# Substitutions in a nanobody against a Synechococcus metal-responsive regulator

The target, a heavy metal-responsive transcriptional regulator from an unclassified Synechococcus: MKIGALAGRSGLPVKTLRYYEDLGLLPAVGRSEGGYRLFGEESLRRLEFIRRLKSLGLTLDDIQECLAVHDAGELPCVDIQRQLQRQIDLVDERLRELRLFRRELQSLLQNWQSDPAPNTAVICPNLNV

The starting nanobody: QVQLVESGGGLVQPGRSLRLSCAASGYDLSEHLAAWYRQAPGKQRELVASISSRGRTNYADSVKGRFTISRDNGKNTVYLQMNSLKPEDTAVYYCNVDDPDYWGQGTQVTVSS

In silico complex, binder last:
Amino acid sequence: MKIGALAGRSGLPVKTLRYYEDLGLLPAVGRSEGGYRLFGEESLRRLEFIRRLKSLGLTLDDIQECLAVHDAGELPCVDIQRQLQRQIDLVDERLRELRLFRRELQSLLQNWQSDPAPNTAVICPNLNV
Amino acid sequence: QVQLVESGGGLVQPGRSLRLSCAASGYDLSEHLAAWYRQAPGKQRELVASISSRGRTNYADSVKGRFTISRDNGKNTVYLQMNSLKPEDTAVYYCNVDDPDYWGQGTQVTVSS
């Protein structure tokens, strides 16, 4: 199929598909008589793989490496596992930050005065700002 | 917020060299696939070279053996060394990282006899 048909079936813009092809993520499987690049069902599987890994937070750099392993006839599972662990570590750091933020909000409300003394230097005396 | 700044373009004679730089801010290039594209007047933007975080490079056939892409992660910068420049290399050169929708102003390279 031509790139326009691939865009229709994948739900991705033609410019995104061309960008992936430029970067070696989406090789053409042949050419038409008119010289247009052709794509097949493997191209759709690659695009679903790219979409899935992007949704898990992997970069196109990570995905390029996984697809290189696949193209060499091997399973990229070790590379994916390593990248998933990196994503877990990033999520854990974000969770720690969110827990600290939640604790700050609770502390503010625990000491909240519903009728605080006015302070013309601030808009809200409870926040001191 | 990602900012990519291309520099190093200019007017040169055929056979000369230029080195283009792409400096990033707000974005860590060290973990991303980086690329140089170019666009000549009236033509579509085309890939010139790409480099992965692991140093895997890819080049357009028209520039193989003449251009070298490299990265300096300590400076968060990607380079394109352009040797043996030809008039057909005349274009605006763009740096790109992970986003097909974001293109800076680019840097003009003009090769004229």

The site was largely helical, with two parts to keep in mind. One stretch of the target presented K15, Y19, D22 and L23, and the other presented T59, L60, Q64 and the acidic D61 and E65. Numbering runs sequentially along each chain, without an antibody scheme.

Every structure and outcome here was computed, not measured. Each variant was compared with the best design so far, which we will call the template.

## D99→E

What D99→E produced was far weaker predicted binding. In CDR3, D99 had made a backbone hydrogen bond to target Y19. Glutamate kept the charge and added a methylene, yet the variant could not be placed reliably, leaving the cause unclear.

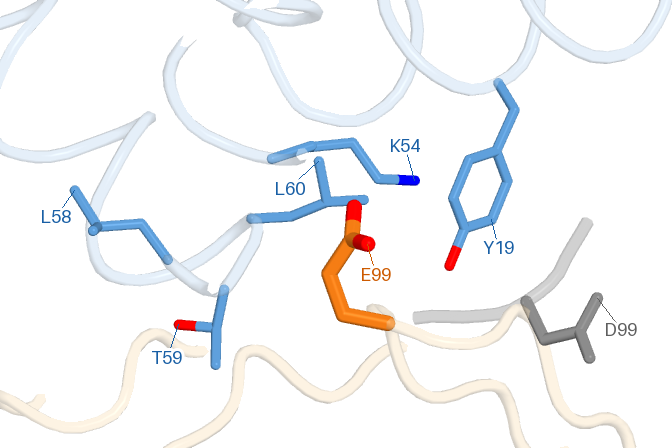
D99→E overlaid on the template's pose near target Y19, K54 and L60, with the old side chain gray, the new one orange and target residues blue. Here and below, any dashes link polar atoms that lie close in one sampled model; the text counts only contacts that most of the models share.

## R54→N and R56→Y

After R54→N and R56→Y, the binder was predicted to hold the target far more loosely than the template did. Both CDR2 arginines had formed salt bridges with target E65, and no dependable pose emerged without them. Removing both positive charges beside that acid was plausibly costly.

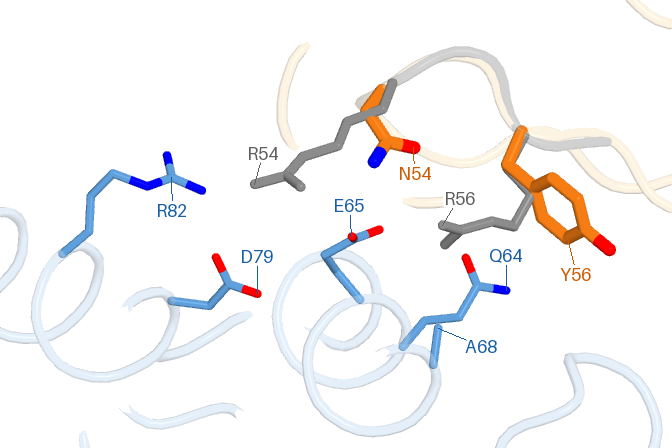
R54→N and R56→Y overlaid on the template's pose near target Q64, E65 and R82.

## R56→Y

Given R56→Y alone, the binder was expected to bind worse. Tyrosine found no lasting contact to replace the salt bridge with target E65, and binder L33 lost its packing against target Q64. A neutral ring apparently could not stand in for the charge.

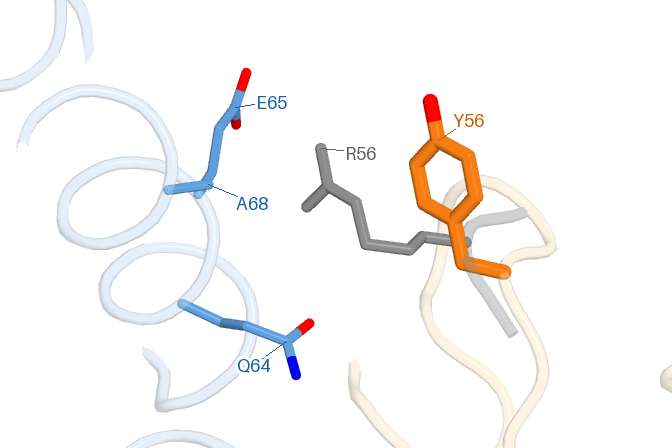
R56→Y with target Q64, E65 and A68.

## D98→Q

D98→Q produced much weaker modelled binding. In CDR3, D98 had rested against target L60 and made a backbone hydrogen bond to target Y19. The variant's pose was uncertain, so a need for negative charge here is only an inference.

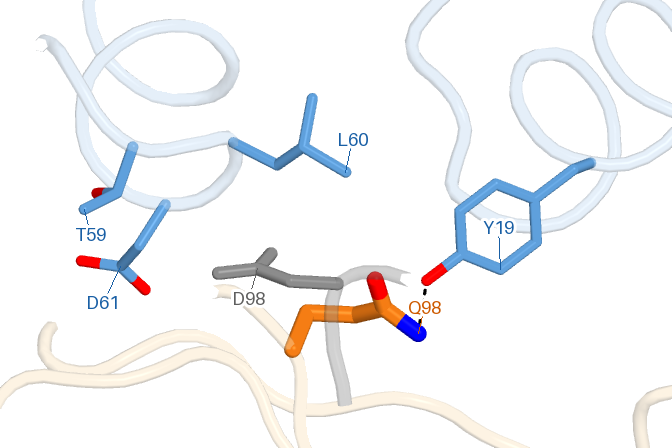
D98→Q with target Y19, T59, L60 and D61.

## L33→D

After L33→D, the predicted grip was far looser than the template's. This CDR1 leucine had nestled among target L23, D61 and Q64. Aspartate gave no trustworthy pose, perhaps because it removed hydrophobic surface and brought a like charge toward target D61.

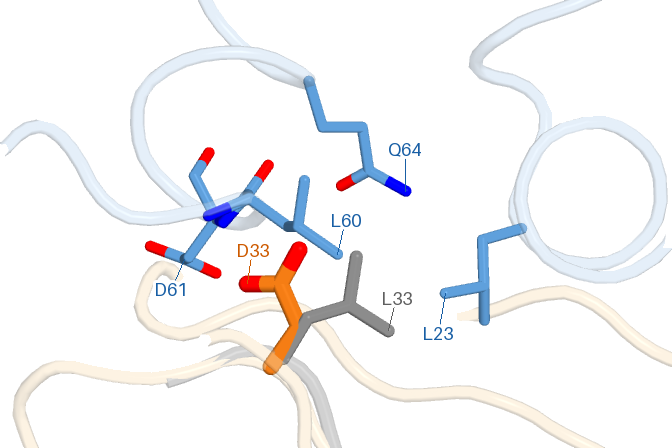
L33→D overlaid on the template's pose near target L23, L60, D61 and Q64.

## E31→G and N58→R

Given E31→G and N58→R, the binder was expected to bind better, and this variant became the template. In CDR1, glycine gave up a salt bridge with target R86 and only grazed target T59 and D61. In CDR2, N58 had scarcely reached target D22, whereas the longer arginine hydrogen-bonded to that residue's backbone and lay against target L23 and G24. Those contacts offer a tempting explanation, but the substitutions came together, so we cannot divide the credit.

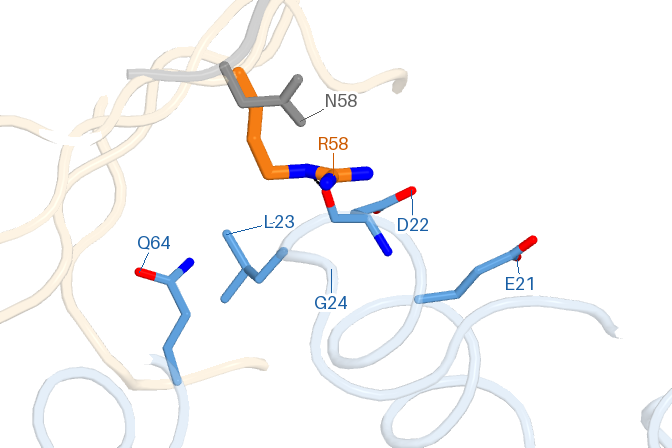
N58→R with target D22, L23 and G24.

## R54→K

What R54→K produced was essentially unaltered predicted binding, and the template kept its arginine. Lysine lost the packing and salt bridge with target E65 and sat near the like charge of target R82. That this cost so little suggests the bridge was dispensable, perhaps because binder R56 also paired with that glutamate.

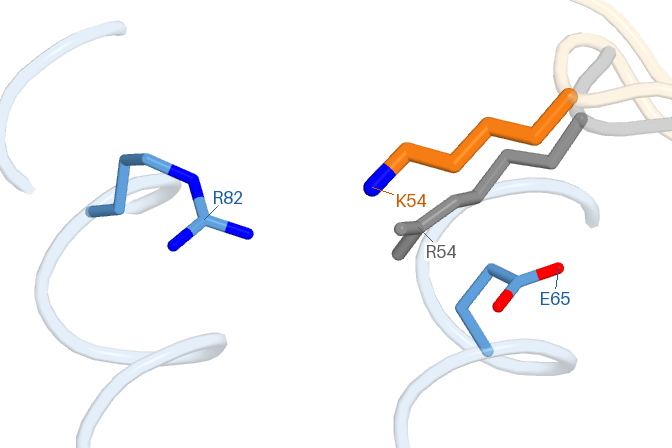
R54→K with target E65 and R82.

## P100→V

After P100→V, the binder's computed hold was far looser than the template's. The CDR3 proline had leaned against target Y19, and valine yielded no reliable pose. Although also nonpolar, valine lacks the ring that restrains the backbone, which may have shaped this loop.

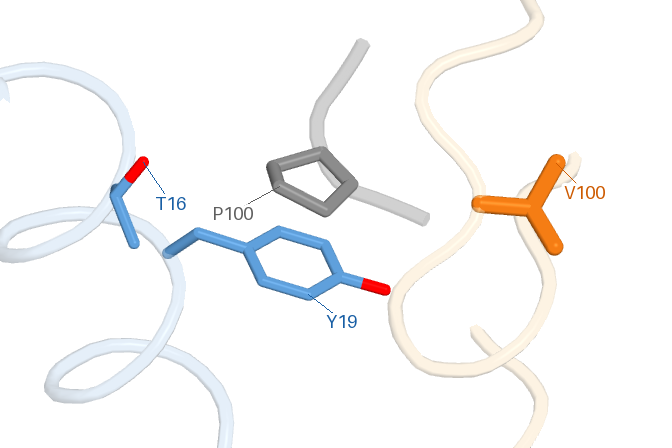
P100→V overlaid on the template's pose near target T16 and Y19.

## L33→Y

With L33→Y, the binder was expected to bind far worse. In this template, leucine had fitted against target L60, D61 and Q64. The variant could not be positioned with confidence, possibly because tyrosine was too bulky for that space.

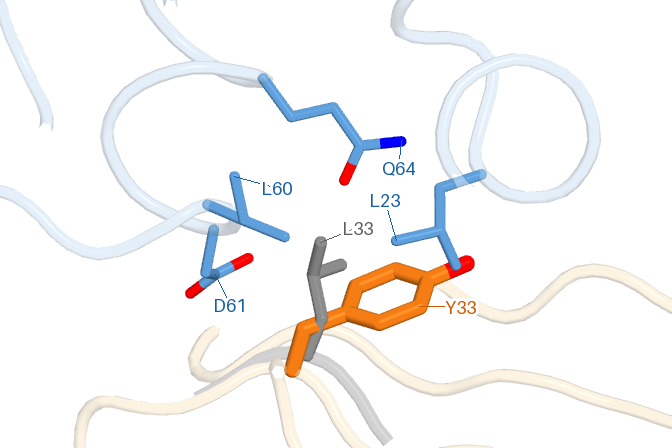
L33→Y with target L23, L60, D61 and Q64.

## D98→E

D98→E produced tighter predicted binding and joined G31 and R58 in the template. Glutamate retained the backbone hydrogen bond to target Y19, while adding packing against target T59 and L60 and hydrogen bonds to the backbone of target L60 and D61. The extra methylene probably brought the carboxylate within reach of those backbone amides. Recall that glutamine, of similar length, had fared badly in the starting design, so both reach and charge seemed to matter.

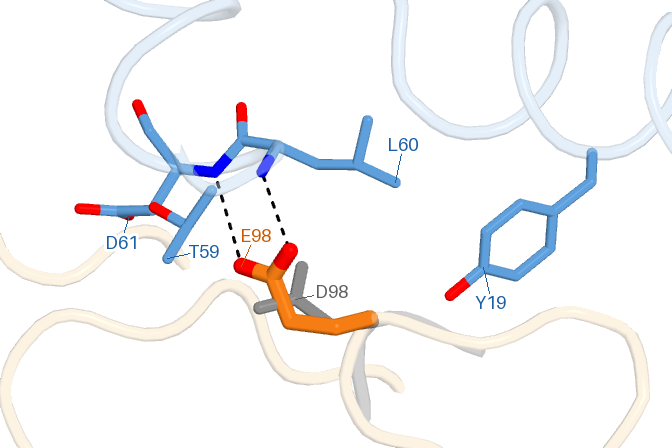
D98→E with target Y19, T59, L60 and D61.

## R56→W and P100→L

After R56→W and P100→L, the binder was predicted to hold on far more loosely, and its placement was unresolved. The pair removed an arginine that bridged to target E65 and the proline that met target Y19. Each position had already suffered from a single substitution, so either could have contributed.

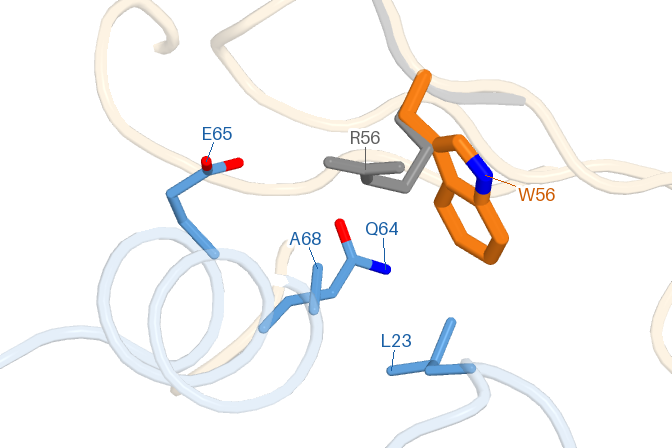
R56→W overlaid on the template's pose near target Q64, E65 and A68.

## S53→R

Given S53→R, the binder was expected to bind much worse. This CDR2 serine had hydrogen-bonded to target D61 through both backbone and side chain. Arginine kept the backbone bond, lay against target D61 and formed salt bridges with it and target D62. Those attractive contacts do not explain the result, although a small hydroxyl may simply have fitted better.

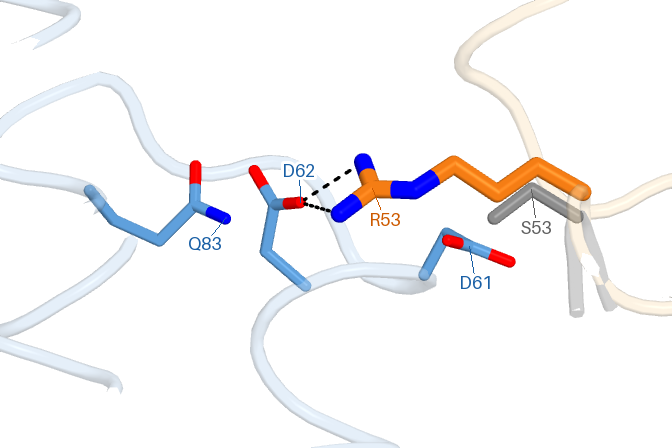
S53→R with target D61, D62 and Q83.

## P100→G

What P100→G produced was far weaker computed binding. Glycine traded proline's packing against target Y19 for a backbone hydrogen bond. Binder D99 gained a salt bridge with target K54 and contact with target L60, but binder E98 lost its bond to target Y19 and its packing against L60, and binder L33 left target L23. As with valine, losing the ring may have unsettled CDR3.

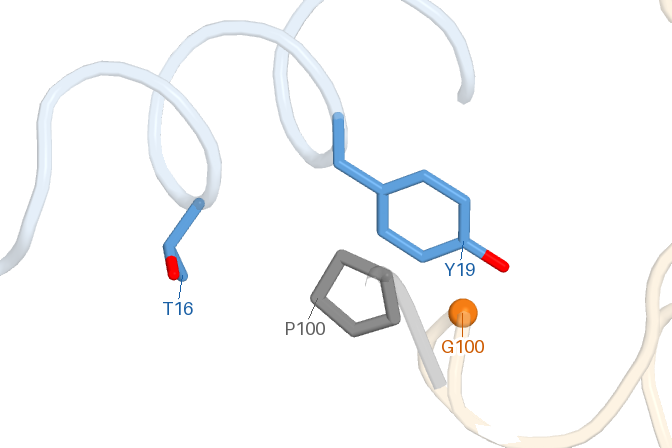
P100→G with target T16 and Y19.

## H32→K and E98→N

After H32→K and E98→N, the modelled hold was looser than the template's. Lysine, like histidine, rested against target T59. Asparagine hydrogen-bonded to target Y19 and touched Y19 and L60, but lacked glutamate's bonds to the target backbone at L60 and D61. Binder D99 shifted from target Y19 to T59 and L60, while binder P100 and L33 lost contact with target Y19 and L23, respectively. The shorter, neutral asparagine is the likelier cause, though it was not tested alone.

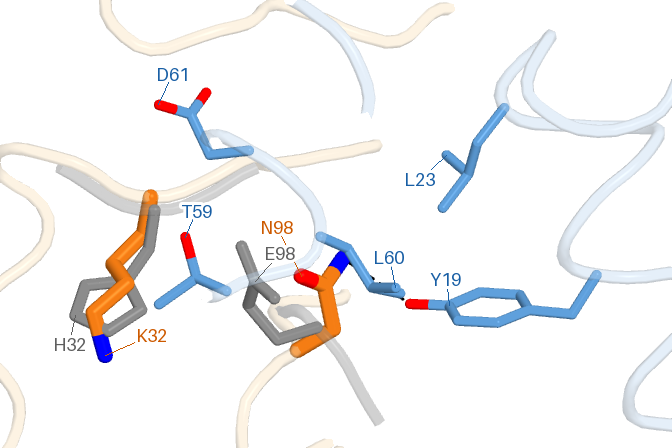
H32→K and E98→N with target Y19, T59, L60 and D61.

## R58→Y

With R58→Y, the binder was expected to bind far worse. Tyrosine made no persistent contact where arginine had bonded to the backbone of target D22 and covered target L23 and G24. This single substitution supported a role for arginine, whose flexible reach and hydrogen-bond donors suit an exposed backbone carbonyl.

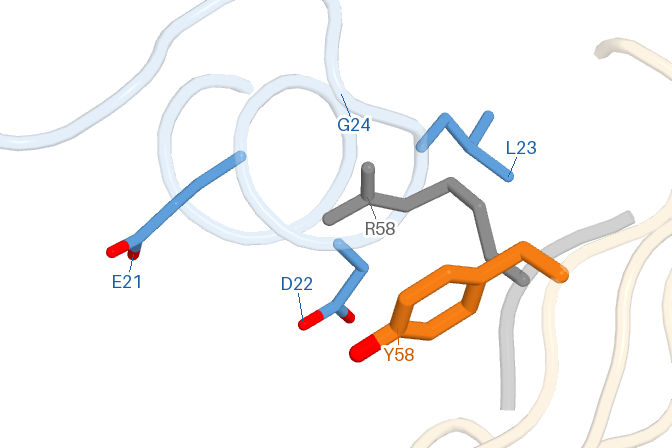
R58→Y with target E21, D22, L23 and G24.

## S52→L and E98→I

S52→L and E98→I produced much weaker predicted binding, with no convincing pose. Binder S52 had only brushed target D61 and Q64, and leucine may have crowded them. Isoleucine could not supply glutamate's side-chain hydrogen bonds to the backbone of target L60 and D61. Their separate costs remained unknown.

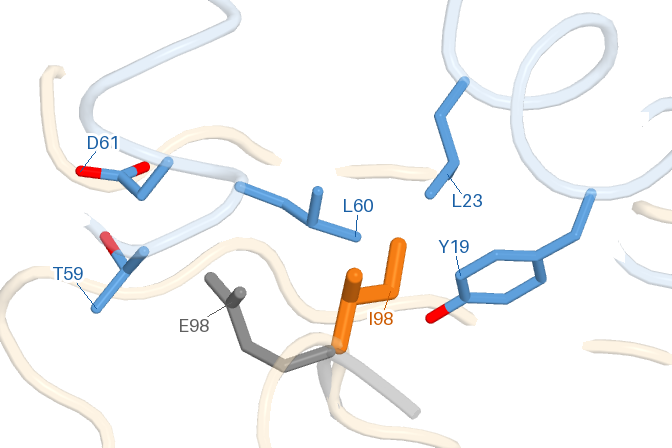
E98→I overlaid on the template's pose near target Y19, T59, L60 and D61.

## H32→Y and S53→H

After H32→Y and S53→H, the binder was predicted to grip far more loosely than the template. Tyrosine preserved the contact with target T59, while histidine at 53 kept only the backbone bond to target D61. Losing serine's hydroxyl would fit the S53→R result, but we cannot exclude an effect of the tyrosine.

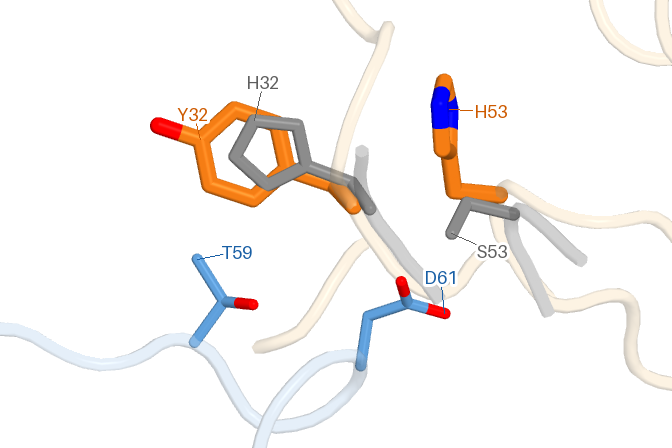
H32→Y and S53→H with target T59 and D61.

## The resulting design and the target's preferences

The best design carried E31→G, N58→R and D98→E: QVQLVESGGGLVQPGRSLRLSCAASGYDLSGHLAAWYRQAPGKQRELVASISSRGRTRYADSVKGRFTISRDNGKNTVYLQMNSLKPEDTAVYYCNVEDPDYWGQGTQVTVSS

Its predicted binding was far better than the starting nanobody's, with moderate confidence in the modelled interface.

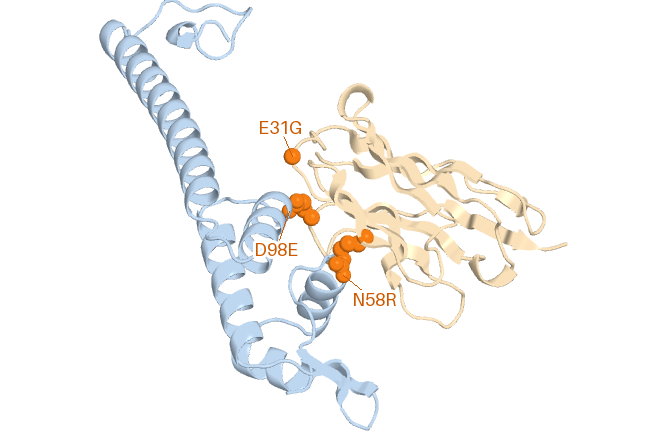
The whole final complex, with the target pale blue, the binder pale orange and the side chains that differ from the start as orange spheres.

So what did this target want? The predictions favored side chains long enough to hydrogen-bond to its backbone: arginine at binder position 58 for target D22, and glutamate at 98 for target L60 and D61. They also favored a compact hydrophobic leucine at 33, a small serine at 53 for target D61, a positive arginine at 56 for target E65, and aspartate at 99 and proline at 100 beside target Y19.

Binder position 54 tolerated lysine, while the substitutions at 31, 32 and 52 were never isolated. Binder Y37, L47, N96 and D101 contacted the target's K15, Y19 and D22 patch but went untested.

The predictions argued against acid or aromatic bulk at binder position 33, large residues at 53, aromatics at 56 or 58, neutral residues at 98, a longer acid at 99 and replacing P100. Even new salt bridges to this acidic surface did not guarantee better predicted binding.